Nanobody substitutions against a ParE-like toxin

The target is a type II bacterial toxin-antitoxin system ParE-like toxin domain-containing protein from Dyadobacter.

Target sequence, possibly a single domain: MRYKVIVTSKVLKYIKKLSARDYKIVANALEGLAADPYAGDVKKMKAYDHTFRKRAGNYRIIYEINGDILLVDVLDIGDRKNIYE

Starting nanobody, numbered sequentially rather than by an antibody scheme: QVQLQESGGGLVQPGGSLRLSCAASGFTFSDYSMSWVRQAPGEGREWVSYIFPPYDVTYYADSVKGRFTIARDNVKNTLYLLMDSLKSDDTAVYYCARHNEDTLVFGTPDGYDVWGQGTQVTVSS

Backbone model:
């Protein structure tokens, strides 16, 4: 069972600026969401019922899961150094 | 105009190999994510593989992983799908597709703004 994973222009622009190494790590994590959005280093965010954070190397990927339609909506990505926000 | 044209399909026996080509024109080929998508008779479209700029990282559907290879030649503006160890389940029309500039979509045949006309691959004993 595969999920449809949507990565918007904001997120896409961010990942296109990464080094080759970091780009591959993040792209692998994003592709992994299509296979299983609950697998790996994933935590549910307390503020929202369907919002999760997945760690990919030094980066956090923020996304929503709609299991009824097998959809993952990638909302944001950031370096872990920005954790204080 | 923006165009994609596939070629290289045909009839092969199980275990055989084919190389599909997709000639691209009318856009900066190396800037876009590109995919192969297939459609078997009586079924919906199924994503097969994509290649993702700027480092051309590749991904494959589980059904073809280890047997198919996506590649591209940015000088010739040509996308390839090298298919080995073909099975009857691989019988389909194979499409070359360009991802939307502003969105990347995984695991689905949706989210493409330019499609080729397709090339038929038939694997039969």
């Amino acid at each position: 069972m595969r999920y449809k994973v949507i990565v918007t222009s904001k997120v896409l622009k961010y990942i296109k600026k990464l080094s080759a190494r970091d780009y591959k790590i993040v792209a692998n994590a994003l592709e992994g969401l299509a296979a299983d959005p609950y697998a790996g280093d994933v935590k549910k965010m307390k503020a929202y019922d369907h919002t999760f954070r997945k760690r990919a190397g030094n980066y956090r990927i923020i996304y929503e899961i709609n299991g009824d339609i097998l959809l993952v909506d990638v909302l944001d990505i950031g370096d872990r150094k920005n954790i204080y926000e | 105009q923006v165009q994609l044209q596939e070629s290289g399909g045909g009839l092969v026996q199980p275990g055989g190999s084919l190389r599909l080509s997709c000639a691209a024109s009318g856009f900066t080929f190396s800037d876009y994510s590109m995919s192969w998508v297939r459609q078997a008779p009586g079924e919906g479209r199924e994503w097969v593989s994509y290649i993702f700029p700027p480092y051309d990282v590749t991904y494959y559907a589980d059904s073809v992983k280890g047997r198919f290879t996506i590649a591209r030649d940015n000088v010739k503006n040509t996308l390839y799908l090298l298919m080995d160890s073909l099975k009857s389940d691989d019988t389909a029309v194979y499409y070359c597709a360009r991802h939307n500039e502003d969105t990347l979509v995984f695991g689905t045949p949706d989210g493409y703004d330019v499609w080729g006309q397709g090339t038929q691959v038939t694997v039969s004993s």

All structures and binding outcomes here are predictions, with no experimental measurements behind them.

1. What happens on changing phenylalanine 52 to aspartate in the binder's CDR2 loop? The original ring rests against target Ile15, Tyr23 and Ala27. The variant is predicted to bind worse, so the starting design remains the parent sequence. No reliable bound arrangement emerges, plausibly because a charged carboxylate is costly to bury among nonpolar groups.

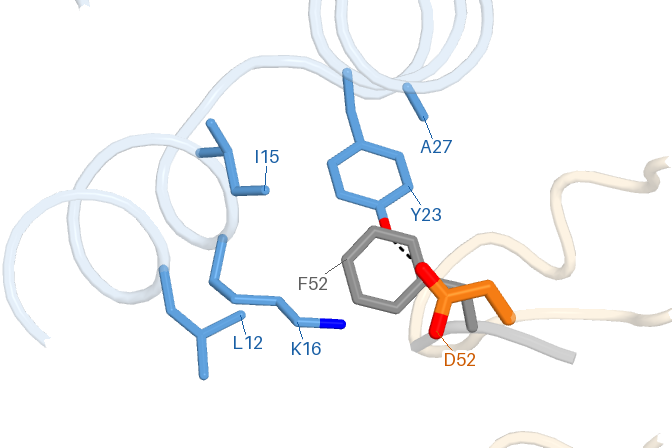
Phenylalanine 52 (gray) to aspartate (orange), with target Leu12, Ile15, Lys16, Tyr23 and Ala27 in blue. Throughout, dashed lines are the polar contacts of just the one model drawn; the text counts only contacts that most of the models share.

2. How about phenylalanine 52 to methionine, at the same patch of target Ile15, Tyr23 and Ala27? Predicted binding is about the same, and the parent sequence stays. Methionine keeps only the Tyr23 contact, which suggests that an aromatic ring is dispensable here.

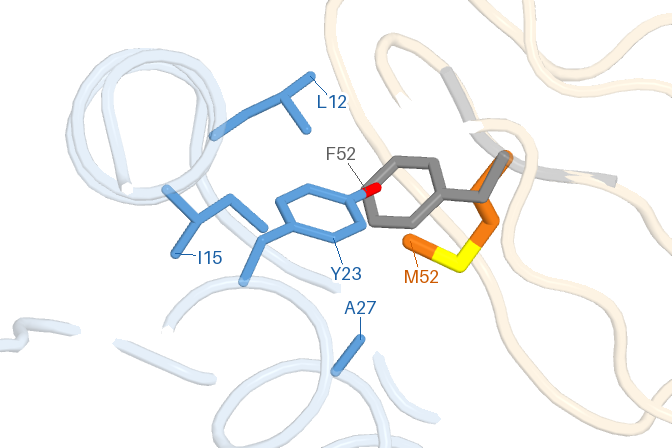
Phenylalanine 52 to methionine, beside target Ile15, Tyr23 and Ala27.

3. What does phenylalanine 106 to serine do in the binder's CDR3 loop? Phe106 makes a backbone-to-backbone hydrogen bond with target Val5 and lies against Val5, Val7, Leu30 and Glu31. The variant is about as likely to bind, by the model, and is not kept. Serine only grazes target Arg2, Tyr3 and Lys4, and binder Val105 and Thr108 leave Lys4. New contacts may compensate: binder Tyr50 hydrogen-bonds to target Glu31, while binder Asp102 meets target Ile6 and pairs backbones with Val7.

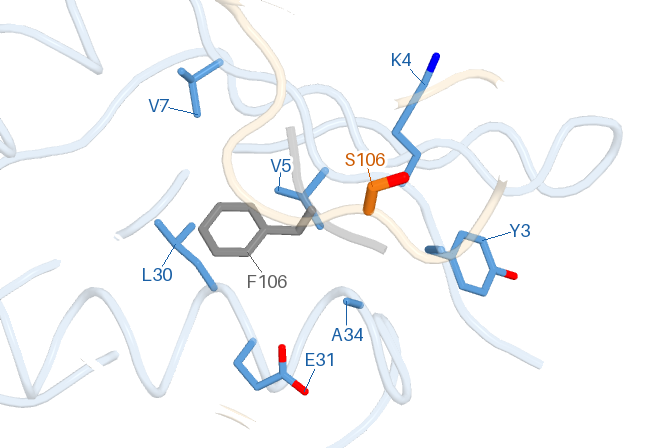
Phenylalanine 106 to serine, with target Tyr3, Lys4, Val5, Val7, Leu30 and Glu31.

4. What follows from changing proline 54 to phenylalanine? This CDR2 proline leans on target Tyr23. The substitution is predicted to impair binding and is dropped. The model cannot place the binder with confidence; perhaps the loop depends on proline's compact shape or restricted backbone.

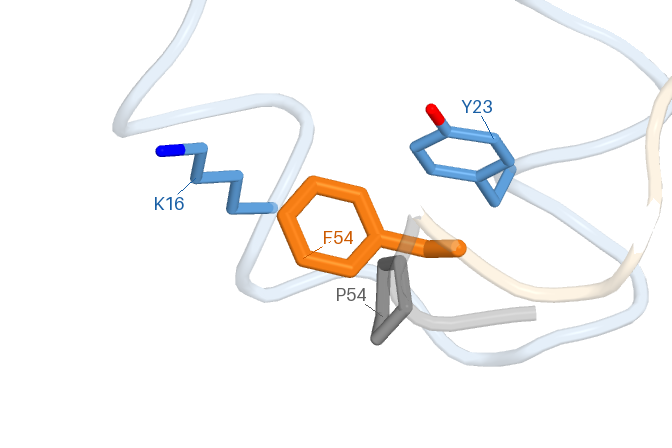
Proline 54 to phenylalanine, near target Lys16 and Tyr23.

5. How does phenylalanine 52 to isoleucine fare? A branched side chain replaces the ring that touches target Ile15, Tyr23 and Ala27. Predicted binding is essentially unchanged, and phenylalanine stays. Like methionine, isoleucine contacts only Tyr23, so the ring's wider reach seems to bring little net benefit.

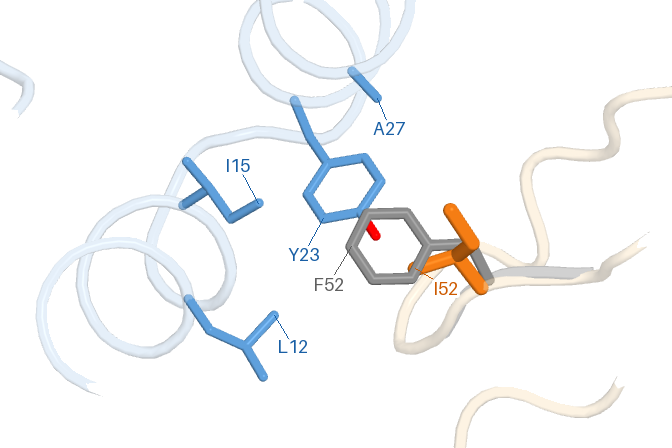
Phenylalanine 52 to isoleucine, beside target Ile15, Tyr23 and Ala27.

6. What is the effect of valine 105 to leucine? This CDR3 valine sits against target Lys4. The variant is a poorer predicted binder and is set aside. Its position on the target is uncertain. Valine favors extended backbones, so it may help its neighbors align with the target's strand at Val5 and Val7.

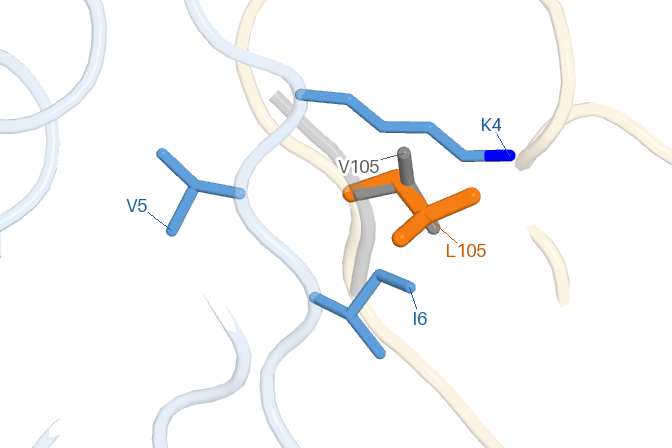
Valine 105 to leucine, alongside target Lys4, Val5 and Ile6.

7. What if glutamate 101 to isoleucine accompanies valine 105 to arginine? In CDR3, Glu101 just brushes target Leu12, while Val105 contacts target Lys4. The pair is predicted to destabilize the complex and is discarded. No dependable structure results. Arginine could be repelled by Lys4, but this round cannot separate the substitutions.

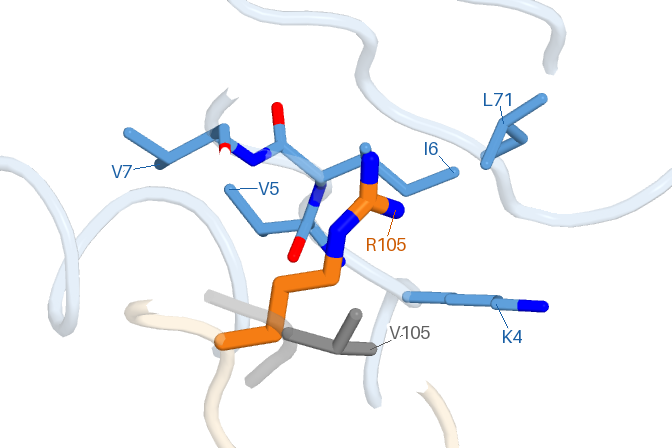
Valine 105 to arginine, overlaid on the earlier design's pose, with target Lys4, Val5, Ile6, Val7 and Leu71.

8. How do glutamate 101 to phenylalanine and phenylalanine 106 to alanine work together? Glu101 skims target Leu12; Phe106 bonds to the target's Val5 backbone and covers Val5, Val7, Leu30 and Glu31. This variant is less likely to bind, by the model, and the parent sequence stands. Its contacts cannot be read reliably. Since serine was tolerated at 106, losing the ring is not an obvious explanation by itself.

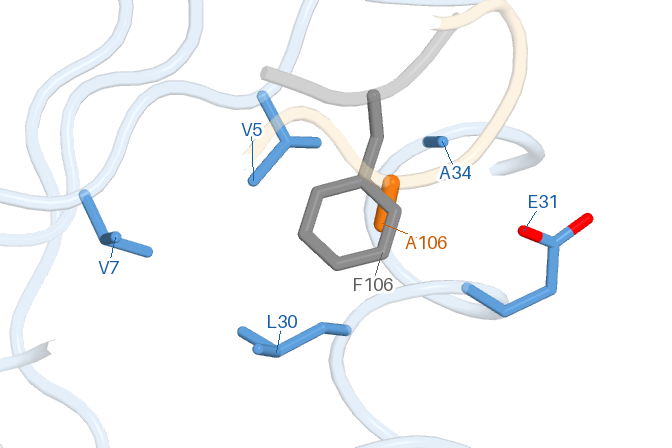
Phenylalanine 106 to alanine, with target Val5, Val7, Leu30, Glu31 and Ala34.

9. What comes of phenylalanine 106 to leucine, where the ring meets target Val5, Val7, Leu30 and Glu31? The substitution is predicted to improve binding and enters the parent sequence. Leucine preserves the backbone bond to Val5 and touches Val5 and Leu30, giving up Val7 and Glu31. A smaller hydrophobic group may settle more easily between the target's strand and helix.

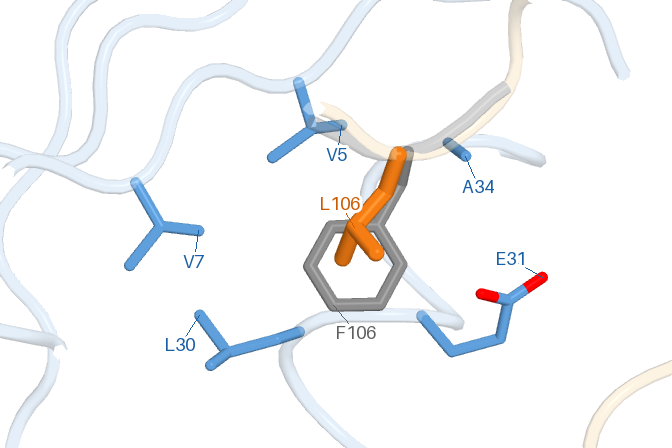
Phenylalanine 106 to leucine, with target Val5, Val7, Leu30, Glu31 and Ala34.

10. With Leu106 in the binder, what does phenylalanine 52 to leucine do? In this parent sequence, Phe52 only grazes target Tyr23. The variant is predicted to bind far better and is carried forward. Leucine also hardly reaches Tyr23, but binder Pro54 gains contact with target Lys16, and binder Tyr55 with target Leu18. Binder Leu106 loses its packing against target Val5, and binder Asp110 its salt bridge to target Lys4. Leucine may let CDR2 seat differently, though the contacts do not explain so large a gain.

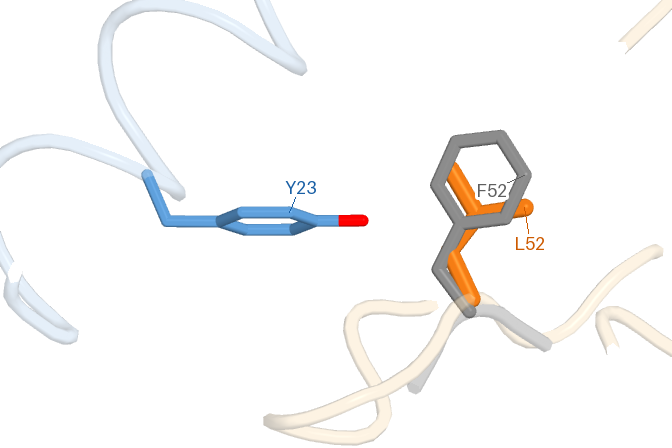
Phenylalanine 52 to leucine, next to target Tyr23.

11. What about glycine 107 to glutamate with threonine 108 to isoleucine? In CDR3, the Gly107 backbone hydrogen-bonds to target Arg2, and Thr108 rests on target Lys4. The result is a much poorer predicted binder and is not retained. The model finds no convincing placement. The loop may need glycine's flexibility or threonine's small polar side chain.

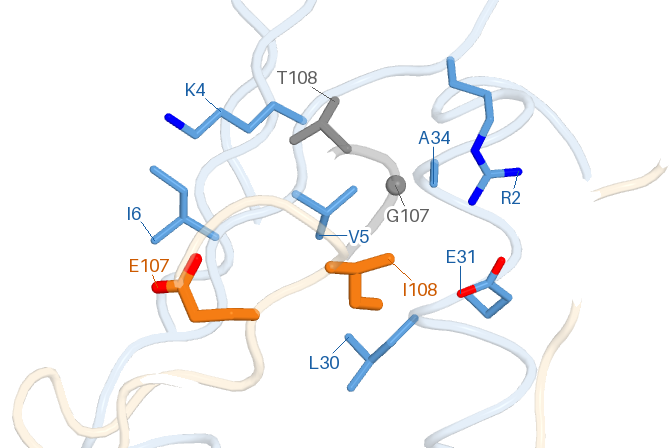
Glycine 107 to glutamate and threonine 108 to isoleucine, overlaid on the earlier design's pose near target Arg2, Lys4 and Glu31.

12. How does the complex respond to leucine 52 to tryptophan? Leu52 makes only glancing contact with target Tyr23. The substitution is predicted to impair binding greatly, so leucine stays. Tryptophan reaches target Tyr23, Ala27 and Leu30. Binder Leu106 regains its packing with target Val5 and binder Asp110 its salt bridge, while binder Tyr55 loses target Leu18. This partly reverses round 10, suggesting that bulk here shifts the loops unfavorably despite the added contacts.

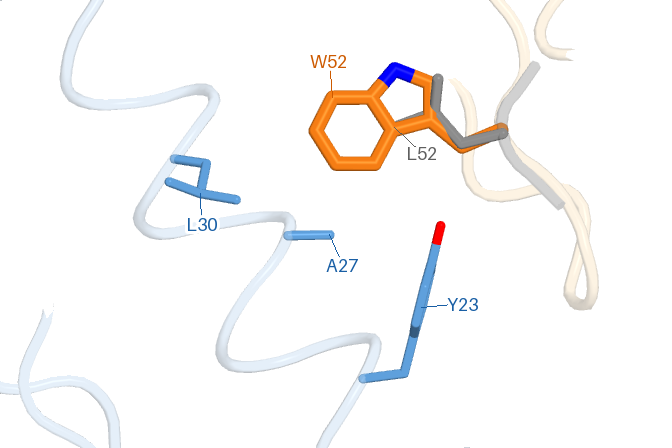
Leucine 52 to tryptophan, with target Tyr23, Ala27 and Leu30.

13. What happens with leucine 106 to tryptophan? Leu106 pairs backbones with target Val5 and touches target Leu30. The variant is predicted to bind far worse and is dropped. Tryptophan trades those interactions for contact with target Glu31. Binder Asp110 recovers its salt bridge, but binder Tyr55, Asp102 and Leu104 lose their respective packing or bonding with target Leu18, Ser9 and Leu12. The large ring probably disturbs the fit along the strand.

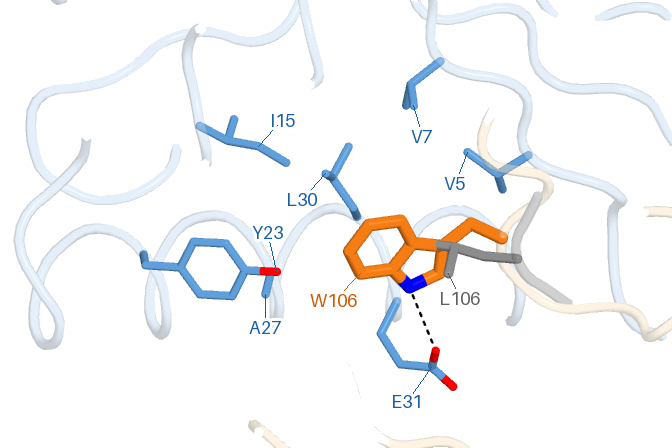
Leucine 106 to tryptophan, with target Val5, Val7, Ala27, Leu30 and Glu31.

14. Where do proline 53 to serine and leucine 106 to phenylalanine lead? The Pro53 backbone in CDR2 hydrogen-bonds to target Tyr23, while Leu106 engages target Val5 and Leu30. Together they are predicted to destabilize the complex, and neither is kept. Both backbone bonds survive, phenylalanine recovers its original contacts, and binder Asp110 again bridges to target Lys4. However, binder Pro54 and Tyr55 lose packing with target Lys16 and Leu18, and binder Gly107 loses its bond to target Arg2. Round 9 makes phenylalanine a suspect, though serine may contribute.

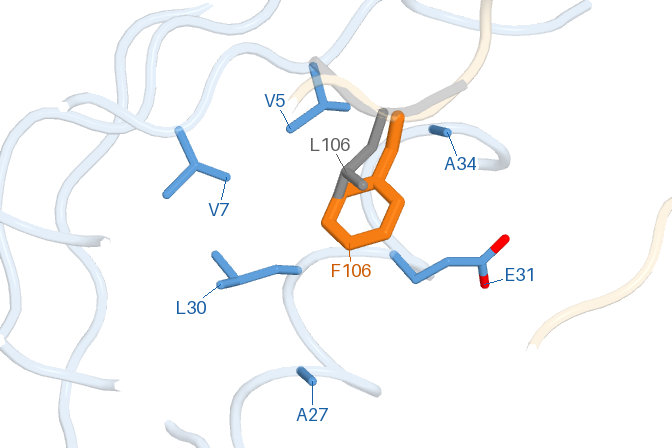
Leucine 106 to phenylalanine, with target Val5, Val7, Leu30 and Glu31.

15. What results from proline 53 to histidine plus glutamate 101 to lysine? Pro53 bonds through its backbone to target Tyr23, and Glu101 lightly touches target Leu12. The variant is far less likely to bind, by the model, leaving the parent sequence unchanged. There is no trustworthy structure to inspect. Added positive charge may suit this lysine-rich target poorly, but either substitution could be responsible.

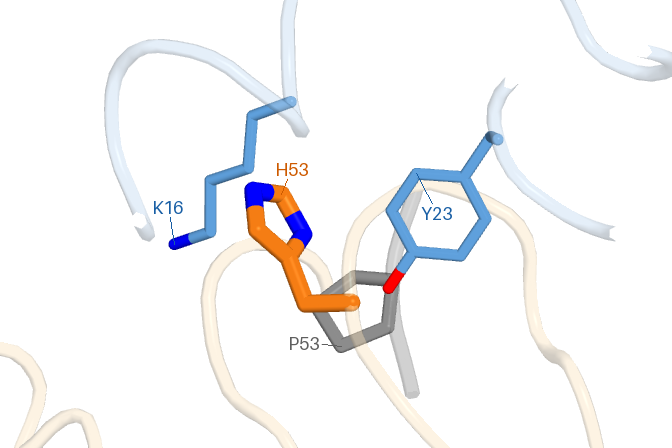
Proline 53 to histidine, overlaid on the earlier design's pose beside target Lys16 and Tyr23.

16. How does tyrosine 55 to leucine compare? This CDR2 tyrosine hydrogen-bonds to the backbone of target Leu18 and Ala20 and nestles against Leu18, Ser19, Ala20 and Tyr23. The variant is a far poorer predicted binder and is rejected. No clear binding mode appears. Leucine has neither the hydroxyl nor the flat ring, and this target loop probably favors both.

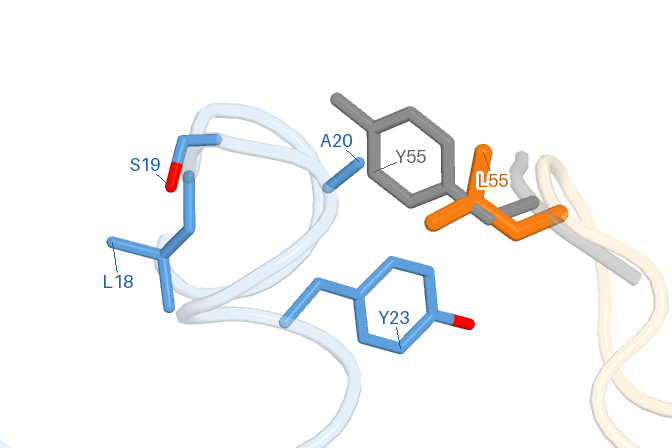
Tyrosine 55 to leucine, with target Leu18, Ser19, Ala20 and Tyr23.

17. What do tyrosine 55 to asparagine and valine 105 to leucine do jointly? Tyr55 holds target Leu18 through Ala20 and Tyr23, while Val105 meets target Lys4. The pair is predicted to impair binding severely and is left behind. The bound geometry is unresolved. Asparagine can hydrogen-bond but may be too short to replace tyrosine, and leucine at 105 was already unfavorable alone.

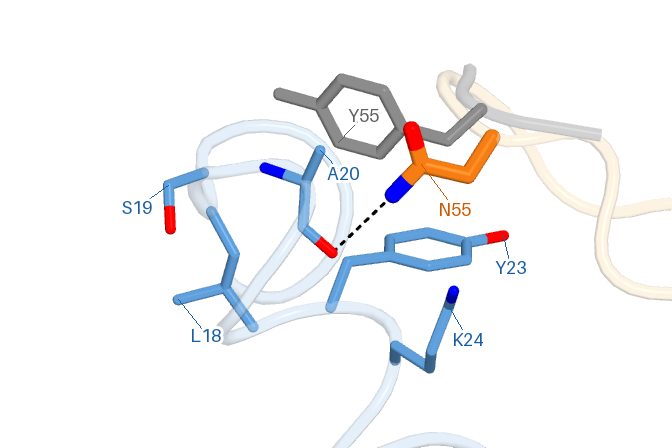
Tyrosine 55 to asparagine, with target Leu18, Ser19, Ala20, Tyr23 and Lys24.

18. What follows from proline 53 to tryptophan with threonine 103 to isoleucine? Pro53 has its backbone bond to target Tyr23, and Thr103 in CDR3 only skims target Ile6, Val7 and Leu12. The variant is predicted to bind better and becomes the parent sequence. Trp53 keeps the bond and lies against target Lys16, while Ile103 meets target Ile6. The binder's Glu101 backbone now bonds to Lys16 and its Leu104 presses against Val7, although its Asp102 loses the backbone bond to target Ser9. Added nonpolar contact plausibly helps, but neither substitution can be credited alone.

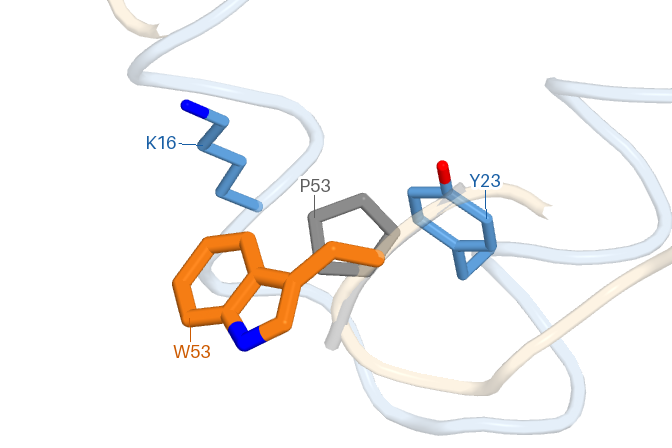
Proline 53 to tryptophan, beside target Lys16 and Tyr23.

19. How do proline 54 to glutamate and valine 105 to proline fare? Pro54 touches target Tyr23, and Val105 target Lys4. They are predicted to destabilize the complex sharply and are not adopted. The model settles on no reliable arrangement. Proline could distort the extended CDR3 backbone, while glutamate could loosen CDR2.

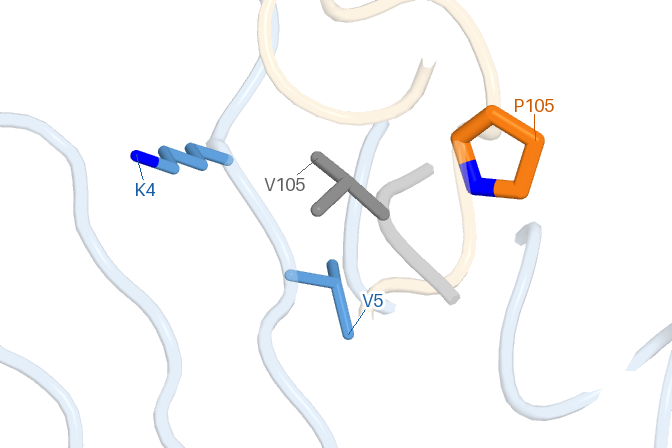
Valine 105 to proline, alongside target Lys4 and Val5.

The best variant comes from round 18 and carries Leu52, Trp53, Ile103 and Leu106. It is predicted to bind far better than the start, with a confidently modelled interface.

Its sequence: QVQLQESGGGLVQPGGSLRLSCAASGFTFSDYSMSWVRQAPGEGREWVSYILWPYDVTYYADSVKGRFTIARDNVKNTLYLLMDSLKSDDTAVYYCARHNEDILVLGTPDGYDVWGQGTQVTVSS

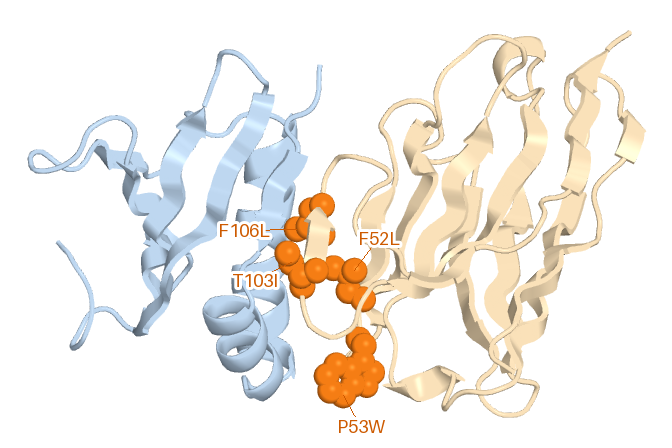
The final complex, with the target pale blue, the binder pale orange and side chains that differ from the start as orange spheres.

The predictions favor a binder whose CDR3 runs along the target's strand, with binder Leu104 and Leu106 pairing backbones with target Val7 and Val5. Nonpolar side chains of moderate size suit this stretch: isoleucine at 103 against target Ile6, valine at 105 against target Lys4, and leucine at 106 against target Leu30. Binder Gly107 adds a backbone bond to target Arg2.

Around target Tyr23, they favor a CDR2 with leucine at 52, proline at 54 and tyrosine at 55, whose hydroxyl reaches the target's Leu18 backbone. Tryptophan at 53 covers target Lys16, though its predicted benefit is seen only together with Ile103. Binder Tyr50 and Tyr59, never varied, supply hydrogen bonds to target Glu31 and Asn28.

The predictions disfavor aspartate at 52, large rings in place of leucine at 52 or 106, and every tested variant that replaces binder Pro54, Tyr55 or Val105. Extra contacts, even a salt bridge to target Lys4, do not reliably improve predicted binding. What seems to matter more is a side chain size that lets both loops sit well at once.